Q: How does a binder grip a site where charged side chains, greasy patches and the backbone of a beta strand lie side by side? The target is a cupin type-2 domain-containing protein, and the binder is a nanobody.

Target sequence: MPLLNLADLADSLTATWKSRVLGEAGDCNIKVLKMDGQSSPAETHDYNEALIVISGALRLSVQGEEIAVAAGEMYLAPAGVPHAVAAGSHGVLVIVDPVGS

Starting nanobody: EVQLVESGGGLVQPGGSLRLSCAASGFTFDDGDRIHWVRRAPGKGEELVARILLVGGSTYYADSVKGRFTISADISKNTAYLQMNSLRVEDTAVYYCARQSGHYIFGTGGPAAVHWGQGTLVTVSS

In silico complex, binder last:
Amino acid sequence: MPLLNLADLADSLTATWKSRVLGEAGDCNIKVLKMDGQSSPAETHDYNEALIVISGALRLSVQGEEIAVAAGEMYLAPAGVPHAVAAGSHGVLVIVDPVGS
Amino acid sequence: EVQLVESGGGLVQPGGSLRLSCAASGFTFDDGDRIHWVRRAPGKGEELVARILLVGGSTYYADSVKGRFTISADISKNTAYLQMNSLRVEDTAVYYCARQSGHYIFGTGGPAAVHWGQGTLVTVSS
Repeated sequence: MPLLNLADLADSLTATWKSRVLGEAGDCNIKVLKMDGQSSPAETHDYNEALIVISGALRLSVQGEEIAVAAGEMYLAPAGVPHAVAAGSHGVLVIVDPVGS
Repeated sequence: EVQLVESGGGLVQPGGSLRLSCAASGFTFDDGDRIHWVRRAPGKGEELVARILLVGGSTYYADSVKGRFTISADISKNTAYLQMNSLRVEDTAVYYCARQSGHYIFGTGGPAAVHWGQGTLVTVSS
């Protein structure tokens, strides 16, 4: 059944910050993960990536600026721009990125 | 021990059919996984032949095989397949199966695991 409950799927995950592919749309993955308050090092990639907050908040550090992405908001991470997870995130995140990423 | 094992290769005449199998042992396919078939012909580089996302069944085929080859999987048997019809001499190659985990660790830039089989030879000749 193609109707998916993102909160329930996120609750089924065994680890935070480990996403699960839910499907494809065109050339993009649709993934879900659950967040916790840990931070991560900056990452950069050669493609755009959508970070969509379903519940809670994603805290990012981009070029020395902290950004809080609230539920109902999206951060579109630009190709070539480093971004890191800052401490204090929680909730459910959907990621849209290219197949093969 | 984690393994992917291809089988079903062999010698076939042009216009014939073969069905390749890719069986996993030591791990199980998950519905978020992708299975790839990649071939290497003599004197040529690798070509992605077909790919399937196990959840939803979305597929990709190289233009050279579209309409002739069909990728499928049976998660309950832990096996993926490549049905090859209307075979041509140009399809002669070693065919490799690969499994790409549908789980990704945030910040690493890739899937949690990628496994490759050792290949099966397909020879298409009169």

A: Each feature calls for different chemistry: opposite charges, nonpolar surfaces of matching shape, and hydrogen bond partners to replace displaced water. All structures and binding effects here are computed, with no experimental measurement behind them. Each step mutates the incumbent, meaning the best nanobody so far, and is compared with it. Numbering runs sequentially along each chain and follows no antibody scheme.

Q: What does Arg34 to Tyr do to the predicted strength of the complex?

A: It weakens it greatly. Arg34, in the nanobody's first binding loop, CDR1, forms a salt bridge with target Glu24, hydrogen bonds to Asn29 and rests against Val99. The tyrosine variant cannot be placed reliably on the target. Losing the positive charge opposite Glu24 is a plausible cause.

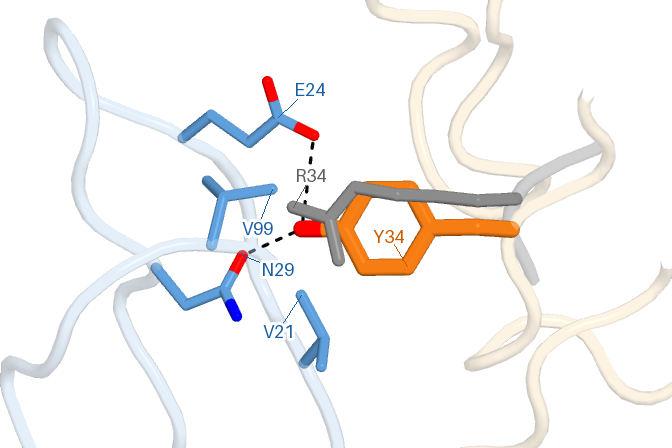
Arg34 to Tyr near target Glu24, Asn29 and Val99, with the old side chain gray, the new one orange and target residues blue. These views use one predicted model apiece and draw its polar contacts as dashes; the description keeps to bonds found in a majority of the models.

Q: Would Phe106 to Leu leave the nanobody binding any differently from the incumbent?

A: Yes, far more weakly, by prediction. Phe106, in CDR3, makes a backbone hydrogen bond with target Trp17 and nestles among Trp17, Leu33, Val85 and Ile95. With leucine, no dependable binding arrangement emerges. It is hydrophobic too, but probably lacks the size and flat face this pocket suits.

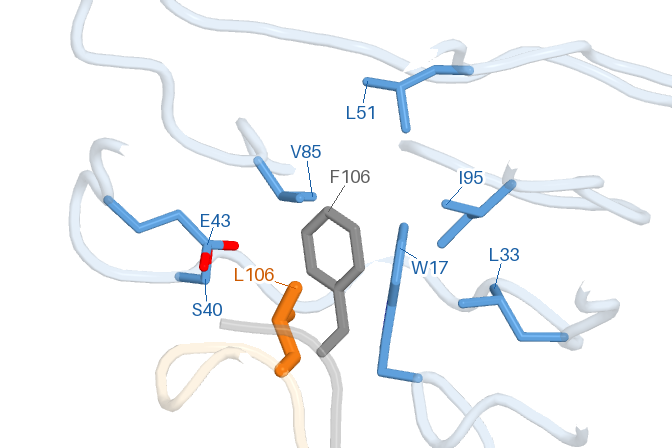
Phe106 to Leu among target Trp17, Leu33, Val85 and Ile95.

Q: Should I expect Phe106 to Leu together with Gly109 to Ser to boost binding?

A: No, expect a steep decline. Gly109, in CDR3, only grazes target Ser101, and this variant's position on the target is uncertain. Serine evidently does not make up for the missing ring.

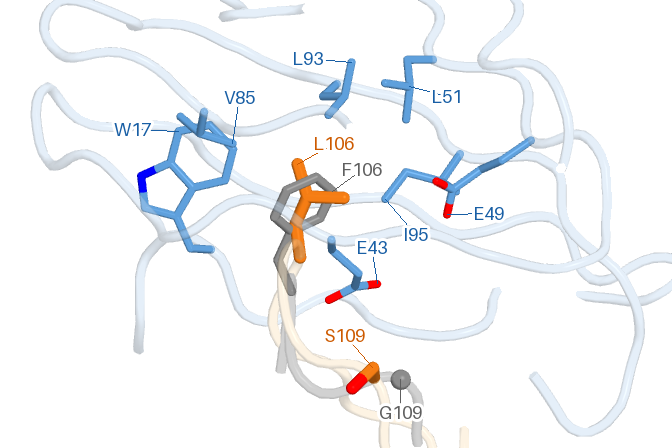
Phe106 to Leu and Gly109 to Ser, with target Trp17, Glu43, Val85 and Ile95.

Q: Is the version with Gly32 to Val, Arg34 to Ser and Phe106 to Asn a better binder than the incumbent?

A: No, it is predicted to be poorer. Gly32, in CDR1, has just a glancing contact with target Val21, while the other mutations remove the charge facing Glu24 and swap the pocket's ring for a polar amide. The new contacts are unresolved, and the blame cannot be divided.

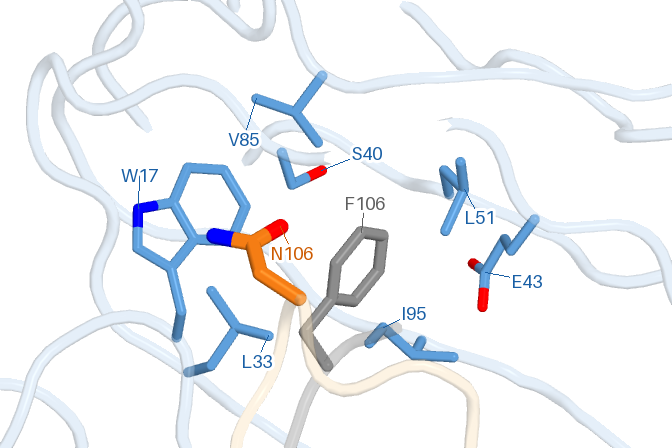
Phe106 to Asn, overlaid on the incumbent's pose, with target Trp17, Leu33, Val85 and Ile95.

Q: What does Gly32 to Ala do to the strength of the complex?

A: It strengthens it in the prediction, and this variant becomes the incumbent. Where glycine only brushes target Val21, alanine sits against Arg20. Its methyl group may fill a small gap, and may also make the loop less floppy.

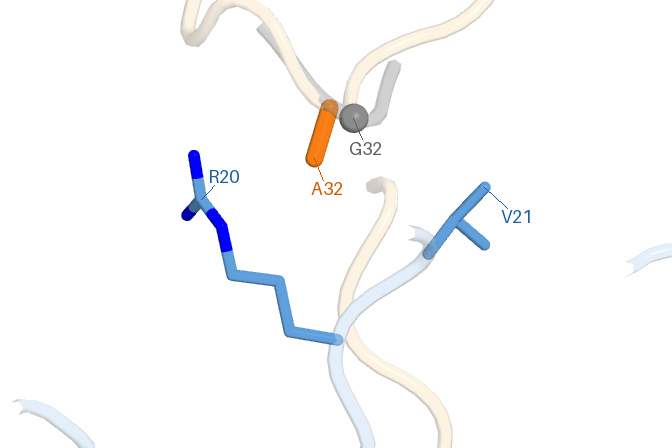
Gly32 to Ala beside target Arg20 and Val21.

Q: Would Ala112 to Thr make the nanobody bind any differently?

A: No, predicted binding is essentially the same. This CDR3 residue goes from skimming target Lys18 to leaning on it. Meanwhile, binder His103 loses contact with that lysine, and binder Phe106 gains contact with target Leu51. These shifts may cancel out, and the mutation is not kept.

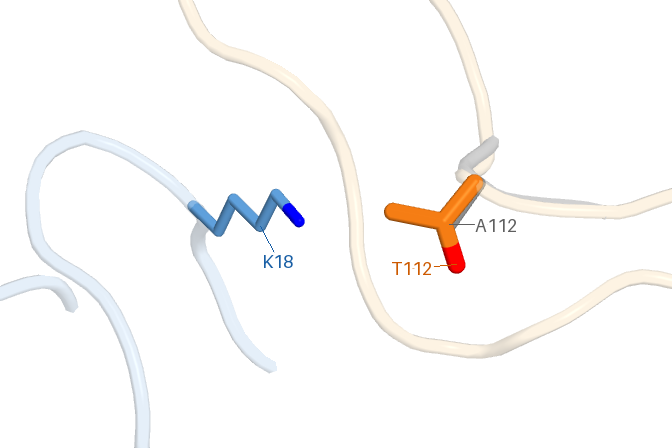
Ala112 to Thr beside target Lys18.

Q: Should I expect a boost from His103 to Val, Ile105 to Tyr and Gly110 to Arg, all in CDR3?

A: Yes, a boost is predicted, and all three join the incumbent. His103 touches target Lys18 and hydrogen bonds to Arg20, whereas valine keeps only the Lys18 contact. Ile105 hardly reaches target Trp17, but tyrosine lies against Lys18, perhaps because a ring suits the lysine's hydrocarbon stem. Position 110 has no lasting target contact either way, and binder Tyr104 loses a hydrogen bond to target Ser19 while keeping their backbone pairing. No single mutation can take the credit.

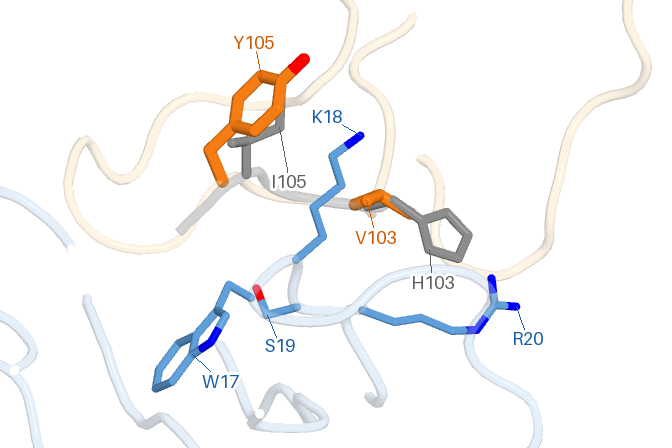
His103 to Val and Ile105 to Tyr along target Trp17, Lys18, Ser19 and Arg20.

Q: Is the version with Ala32 to His, Arg34 to Gln and Gly102 to Pro a better binder?

A: No, it is computed to be much poorer, with no trustworthy placement. In the incumbent, Ala32 fits against target Arg20 and Val21, Arg34 pairs with target Glu24, and Gly102 in CDR3 hydrogen bonds to the backbone of target Val21. Crowding at the small residues and loss of the charge could both contribute.

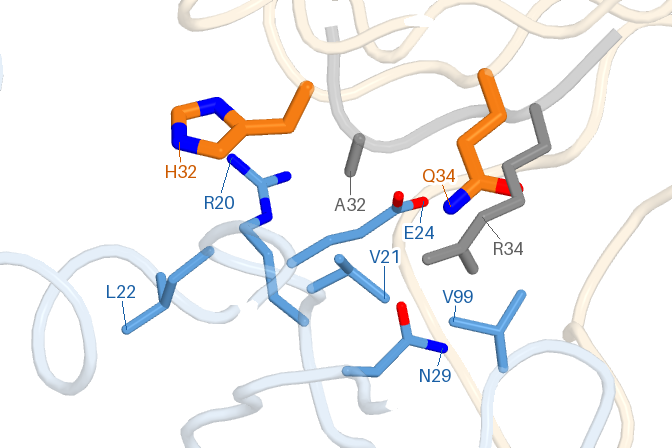
Arg34 to Gln and Ala32 to His, with target Arg20, Val21, Glu24 and Asn29.

Q: What do Arg34 to Tyr, Val103 to Tyr and Tyr105 to Asp do to the complex?

A: They weaken it sharply, as modelled. Tyr34 hydrogen bonds to target Glu24 and Asn29 but offers no salt bridge. Residue 103 shifts from target Lys18 to Arg20, and Asp105 gives up Lys18 for a faint touch on Trp17. Binder Asp30 also loses a salt bridge to target Arg20, and binder Ala32 parts from target Val21, so several causes are possible.

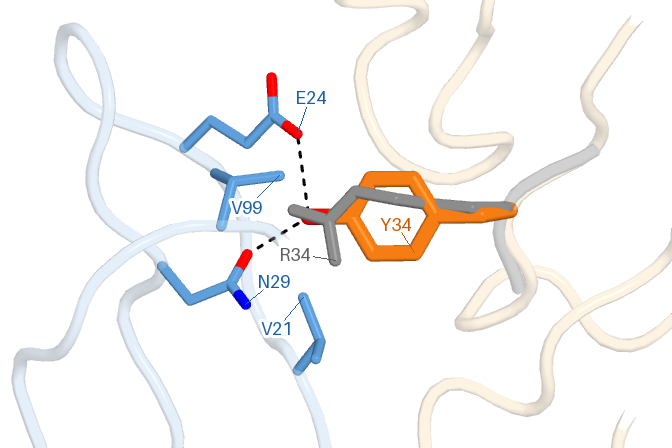
Arg34 to Tyr in the triple variant, with target Glu24, Asn29 and Val99.

Q: Would Arg34 to Tyr alone change how this incumbent binds?

A: Yes, it is predicted to bind far more weakly. Tyrosine preserves the contacts with target Glu24 and Val99, and hydrogen bonds to Glu24 and Asn29. What disappears is the salt bridge, which suggests that a neutral hydrogen bond cannot stand in for a positive charge here.

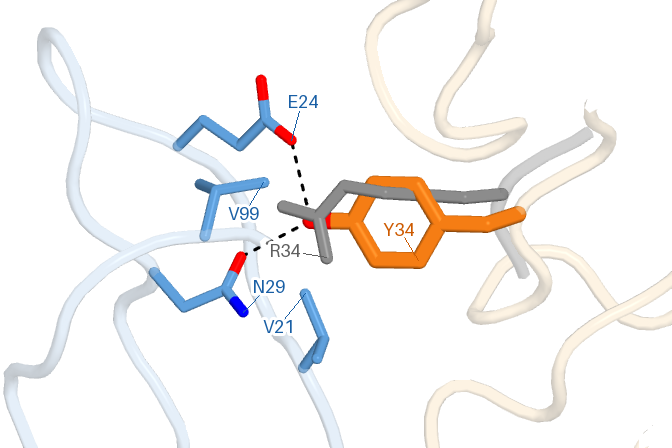
Arg34 to Tyr with target Val21, Glu24, Asn29 and Val99.

Q: Should I expect Thr108 to Ser to boost binding?

A: No, expect no change, so the incumbent stays. Either residue at this CDR3 position only skirts target Glu43 and His45, and threonine's extra methyl group seems to contribute little.

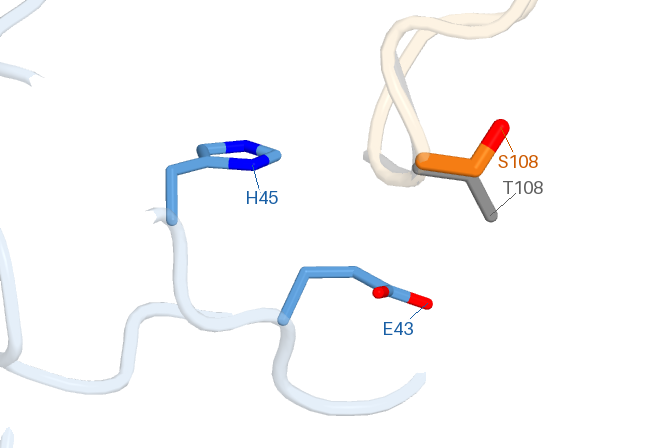
Thr108 to Ser near target Glu43 and His45.

Q: Is the Gly102 to Pro version a better binder than the incumbent?

A: No, it is a far poorer one by prediction. Proline retains the backbone hydrogen bond with target Val21 and adds contact with Arg20, while binder Ser58 settles against target Glu24. However, binder Ala32 loses its hold on target Arg20 and Val21. The rigid ring may be displacing CDR1, so a contact gained at one position can come at a neighbor's expense.

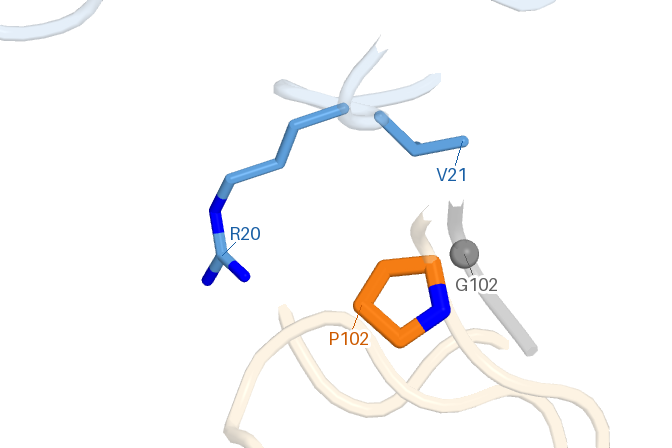
Gly102 to Pro beside target Arg20 and Val21.

Q: What do Leu53 to Ile and Tyr104 to Glu do to the strength of the complex?

A: They weaken it severely in the prediction, leaving its geometry uncertain. Leu53, in CDR2, covers target Val21, Gly23 and Glu24. Tyr104 pairs with the backbone of target Ser19 and lies across Val21 and Lys31. Glutamate may put a charge on a surface that suits a ring, and isoleucine's branching may fit badly, but neither effect is isolated.

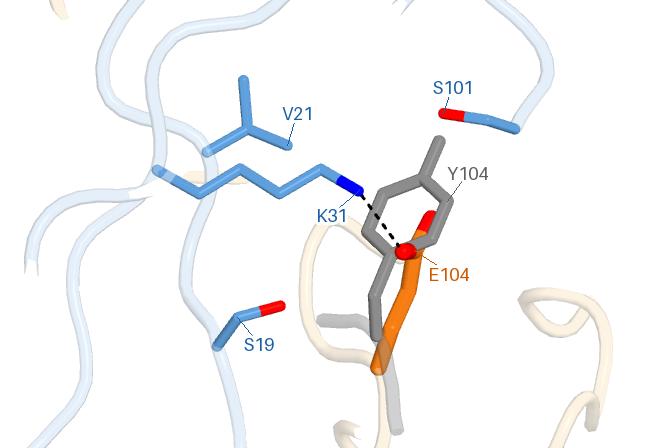
Tyr104 to Glu with target Ser19, Val21 and Lys31.

Q: Would Gly107 to Ala with Ala112 to Thr leave the nanobody binding any differently?

A: Yes, more strongly, as computed, and both are carried forward. In CDR3, Ala107 trades glycine's backbone hydrogen bond to target His45 for a light touch on Glu43. Thr112 just reaches target Lys18, where alanine has no stable contact. These contacts do not explain the gain. The threonine alone is neutral in an earlier incumbent, which hints at Ala107 or the combination.

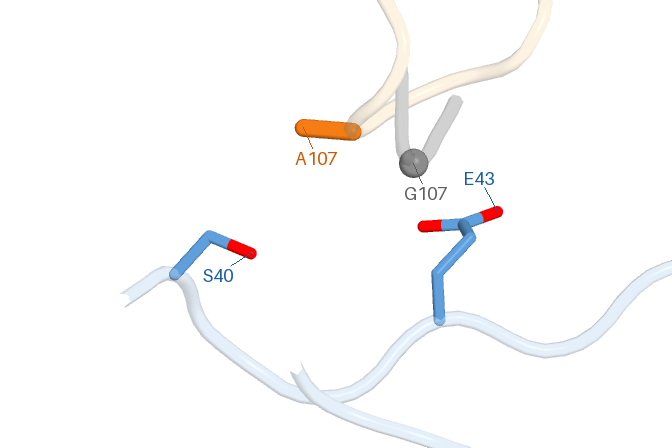
Gly107 to Ala near target Ser40 and Glu43.

Q: Should I expect Thr112 to Tyr to boost binding?

A: No, expect a decline, and threonine stays. Both side chains make only marginal contact with target Lys18, so the contacts leave the loss unexplained.

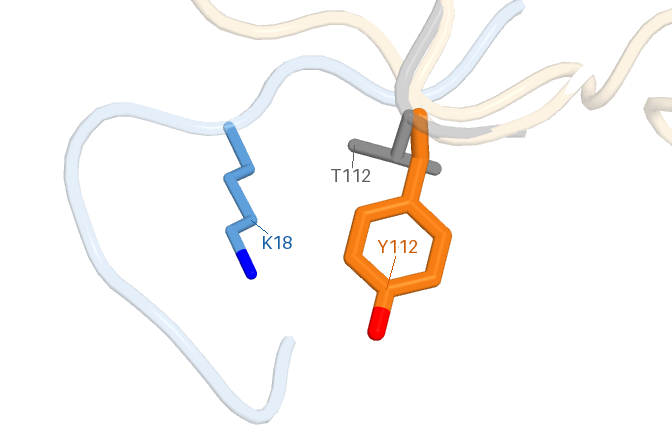
Thr112 to Tyr beside target Lys18.

Q: Is the version with Arg34 to Ile and Val103 to Leu a better binder?

A: No, it is predicted to be much poorer. Ile34 keeps none of arginine's contacts with target Glu24, Asn29 and Val99, and residue 103 moves from target Lys18 to Arg20. Binder Arg51 picks up a salt bridge with Glu24 without rescuing the variant, so the placement of the charge may matter as well as its presence.

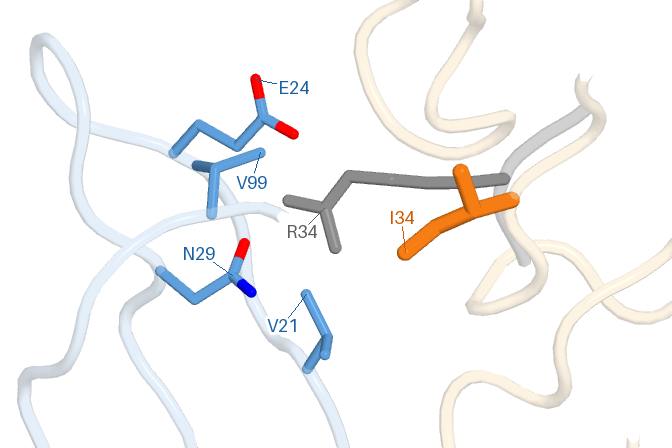
Arg34 to Ile with target Glu24, Asn29 and Val99.

Q: What does Asp31 to Thr do to the strength of the complex?

A: Nothing notable is predicted, and Asp31 remains. Its salt bridge from CDR1 to target Arg20 becomes a hydrogen bond. That may suffice because binder Asp30 also offers this arginine a negative charge.

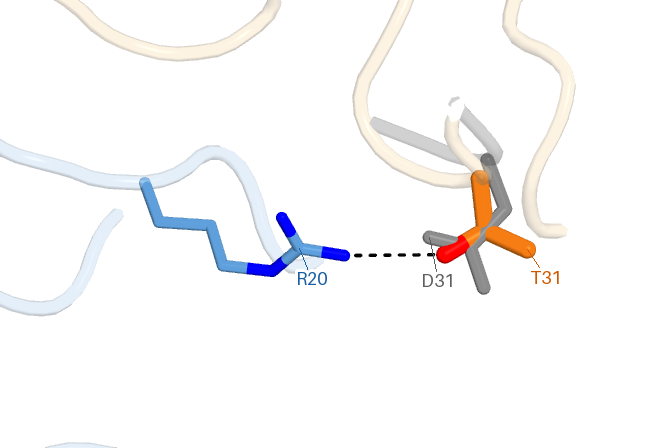
Asp31 to Thr beside target Arg20.

Q: Would Asp30 to Glu with Gly102 to Trp change how the nanobody binds?

A: Yes, it is expected to bind far more weakly, and no clear docking emerges. Asp30 pairs with target Arg20, and Gly102 meets the backbone of target Val21. Glutamate keeps the charge, so tryptophan's bulk is the likelier problem, though this step cannot separate them.

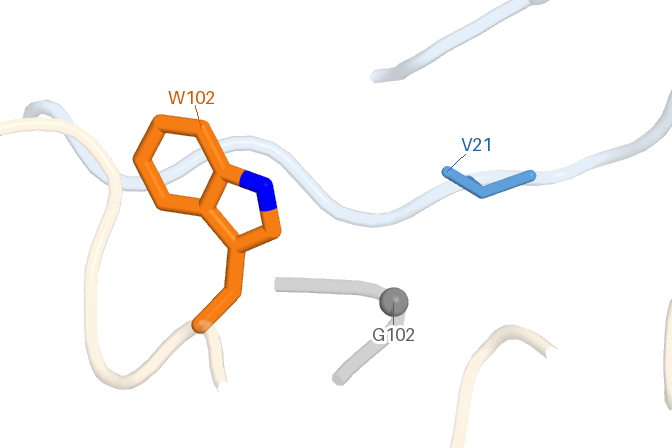
Gly102 to Trp, overlaid on the incumbent's pose, beside target Val21.

Q: Should I expect Asp30 to Gly to boost binding?

A: No, expect a decline. The salt bridge from this CDR1 position to target Arg20 disappears, and glycine makes no persistent contact in its place. The lost charge is a likely reason, perhaps along with a looser loop.

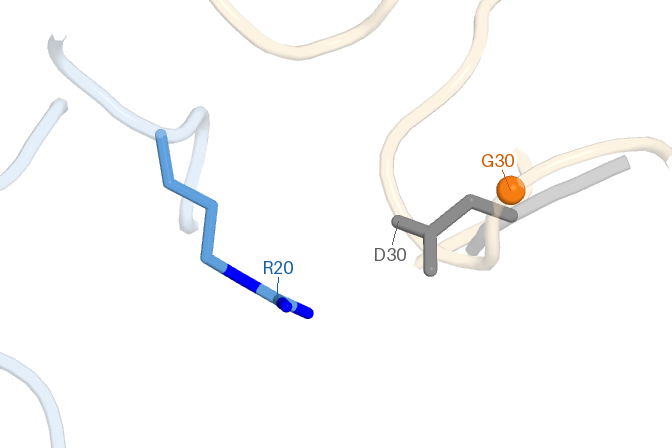
Asp30 to Gly beside target Arg20.

Q: Which design comes out best overall?

A: The incumbent carrying Gly32 to Ala, His103 to Val, Ile105 to Tyr, Gly107 to Ala, Gly110 to Arg and Ala112 to Thr. It is predicted to bind far better than the starting nanobody, and its interface is modelled with confidence.

Its sequence: EVQLVESGGGLVQPGGSLRLSCAASGFTFDDADRIHWVRRAPGKGEELVARILLVGGSTYYADSVKGRFTISADISKNTAYLQMNSLRVEDTAVYYCARQSGVYYFATGRPTAVHWGQGTLVTVSS

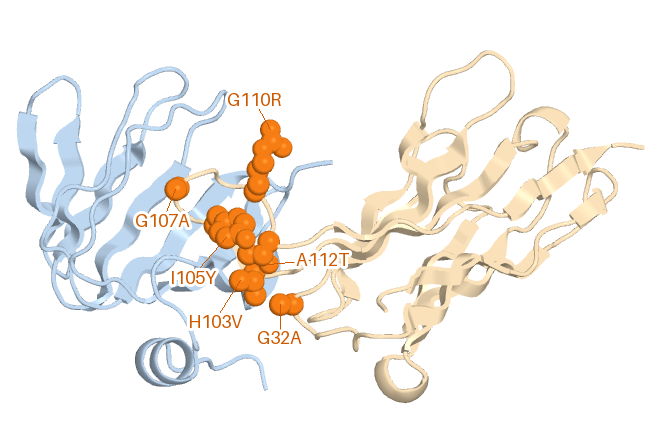
The whole final complex, with the target pale blue, the binder pale orange and side chains that differ from the start as orange spheres.

Q: So what does this target want from a binder?

A: The predictions favor a CDR3 that pairs backbone to backbone with target Val21, Ser19 and Trp17, through binder Gly102, Tyr104 and Phe106. Position 106 does best with its aromatic ring in the pocket of target Trp17, Leu33, Leu51, Val85 and Ile95. Binder Tyr104 and Leu53 cover the surface around target Val21, although their importance is only seen jointly.

They also favor matched charges in CDR1: binder Arg34 opposite target Glu24, and binder Asp30 opposite target Arg20. Alanine suits position 32 better than glycine. Binder Val103 and Tyr105 against target Lys18 belong to a favorable group of mutations, as do Ala107 and Thr112 at the fringe, while positions 31 and 108 tolerate the small polar replacements tried.

The changes to avoid, by these predictions, are a neutral residue at 34, a smaller side chain at 106, glycine at 30, tyrosine at 112, and proline, or probably anything bulky, at 102.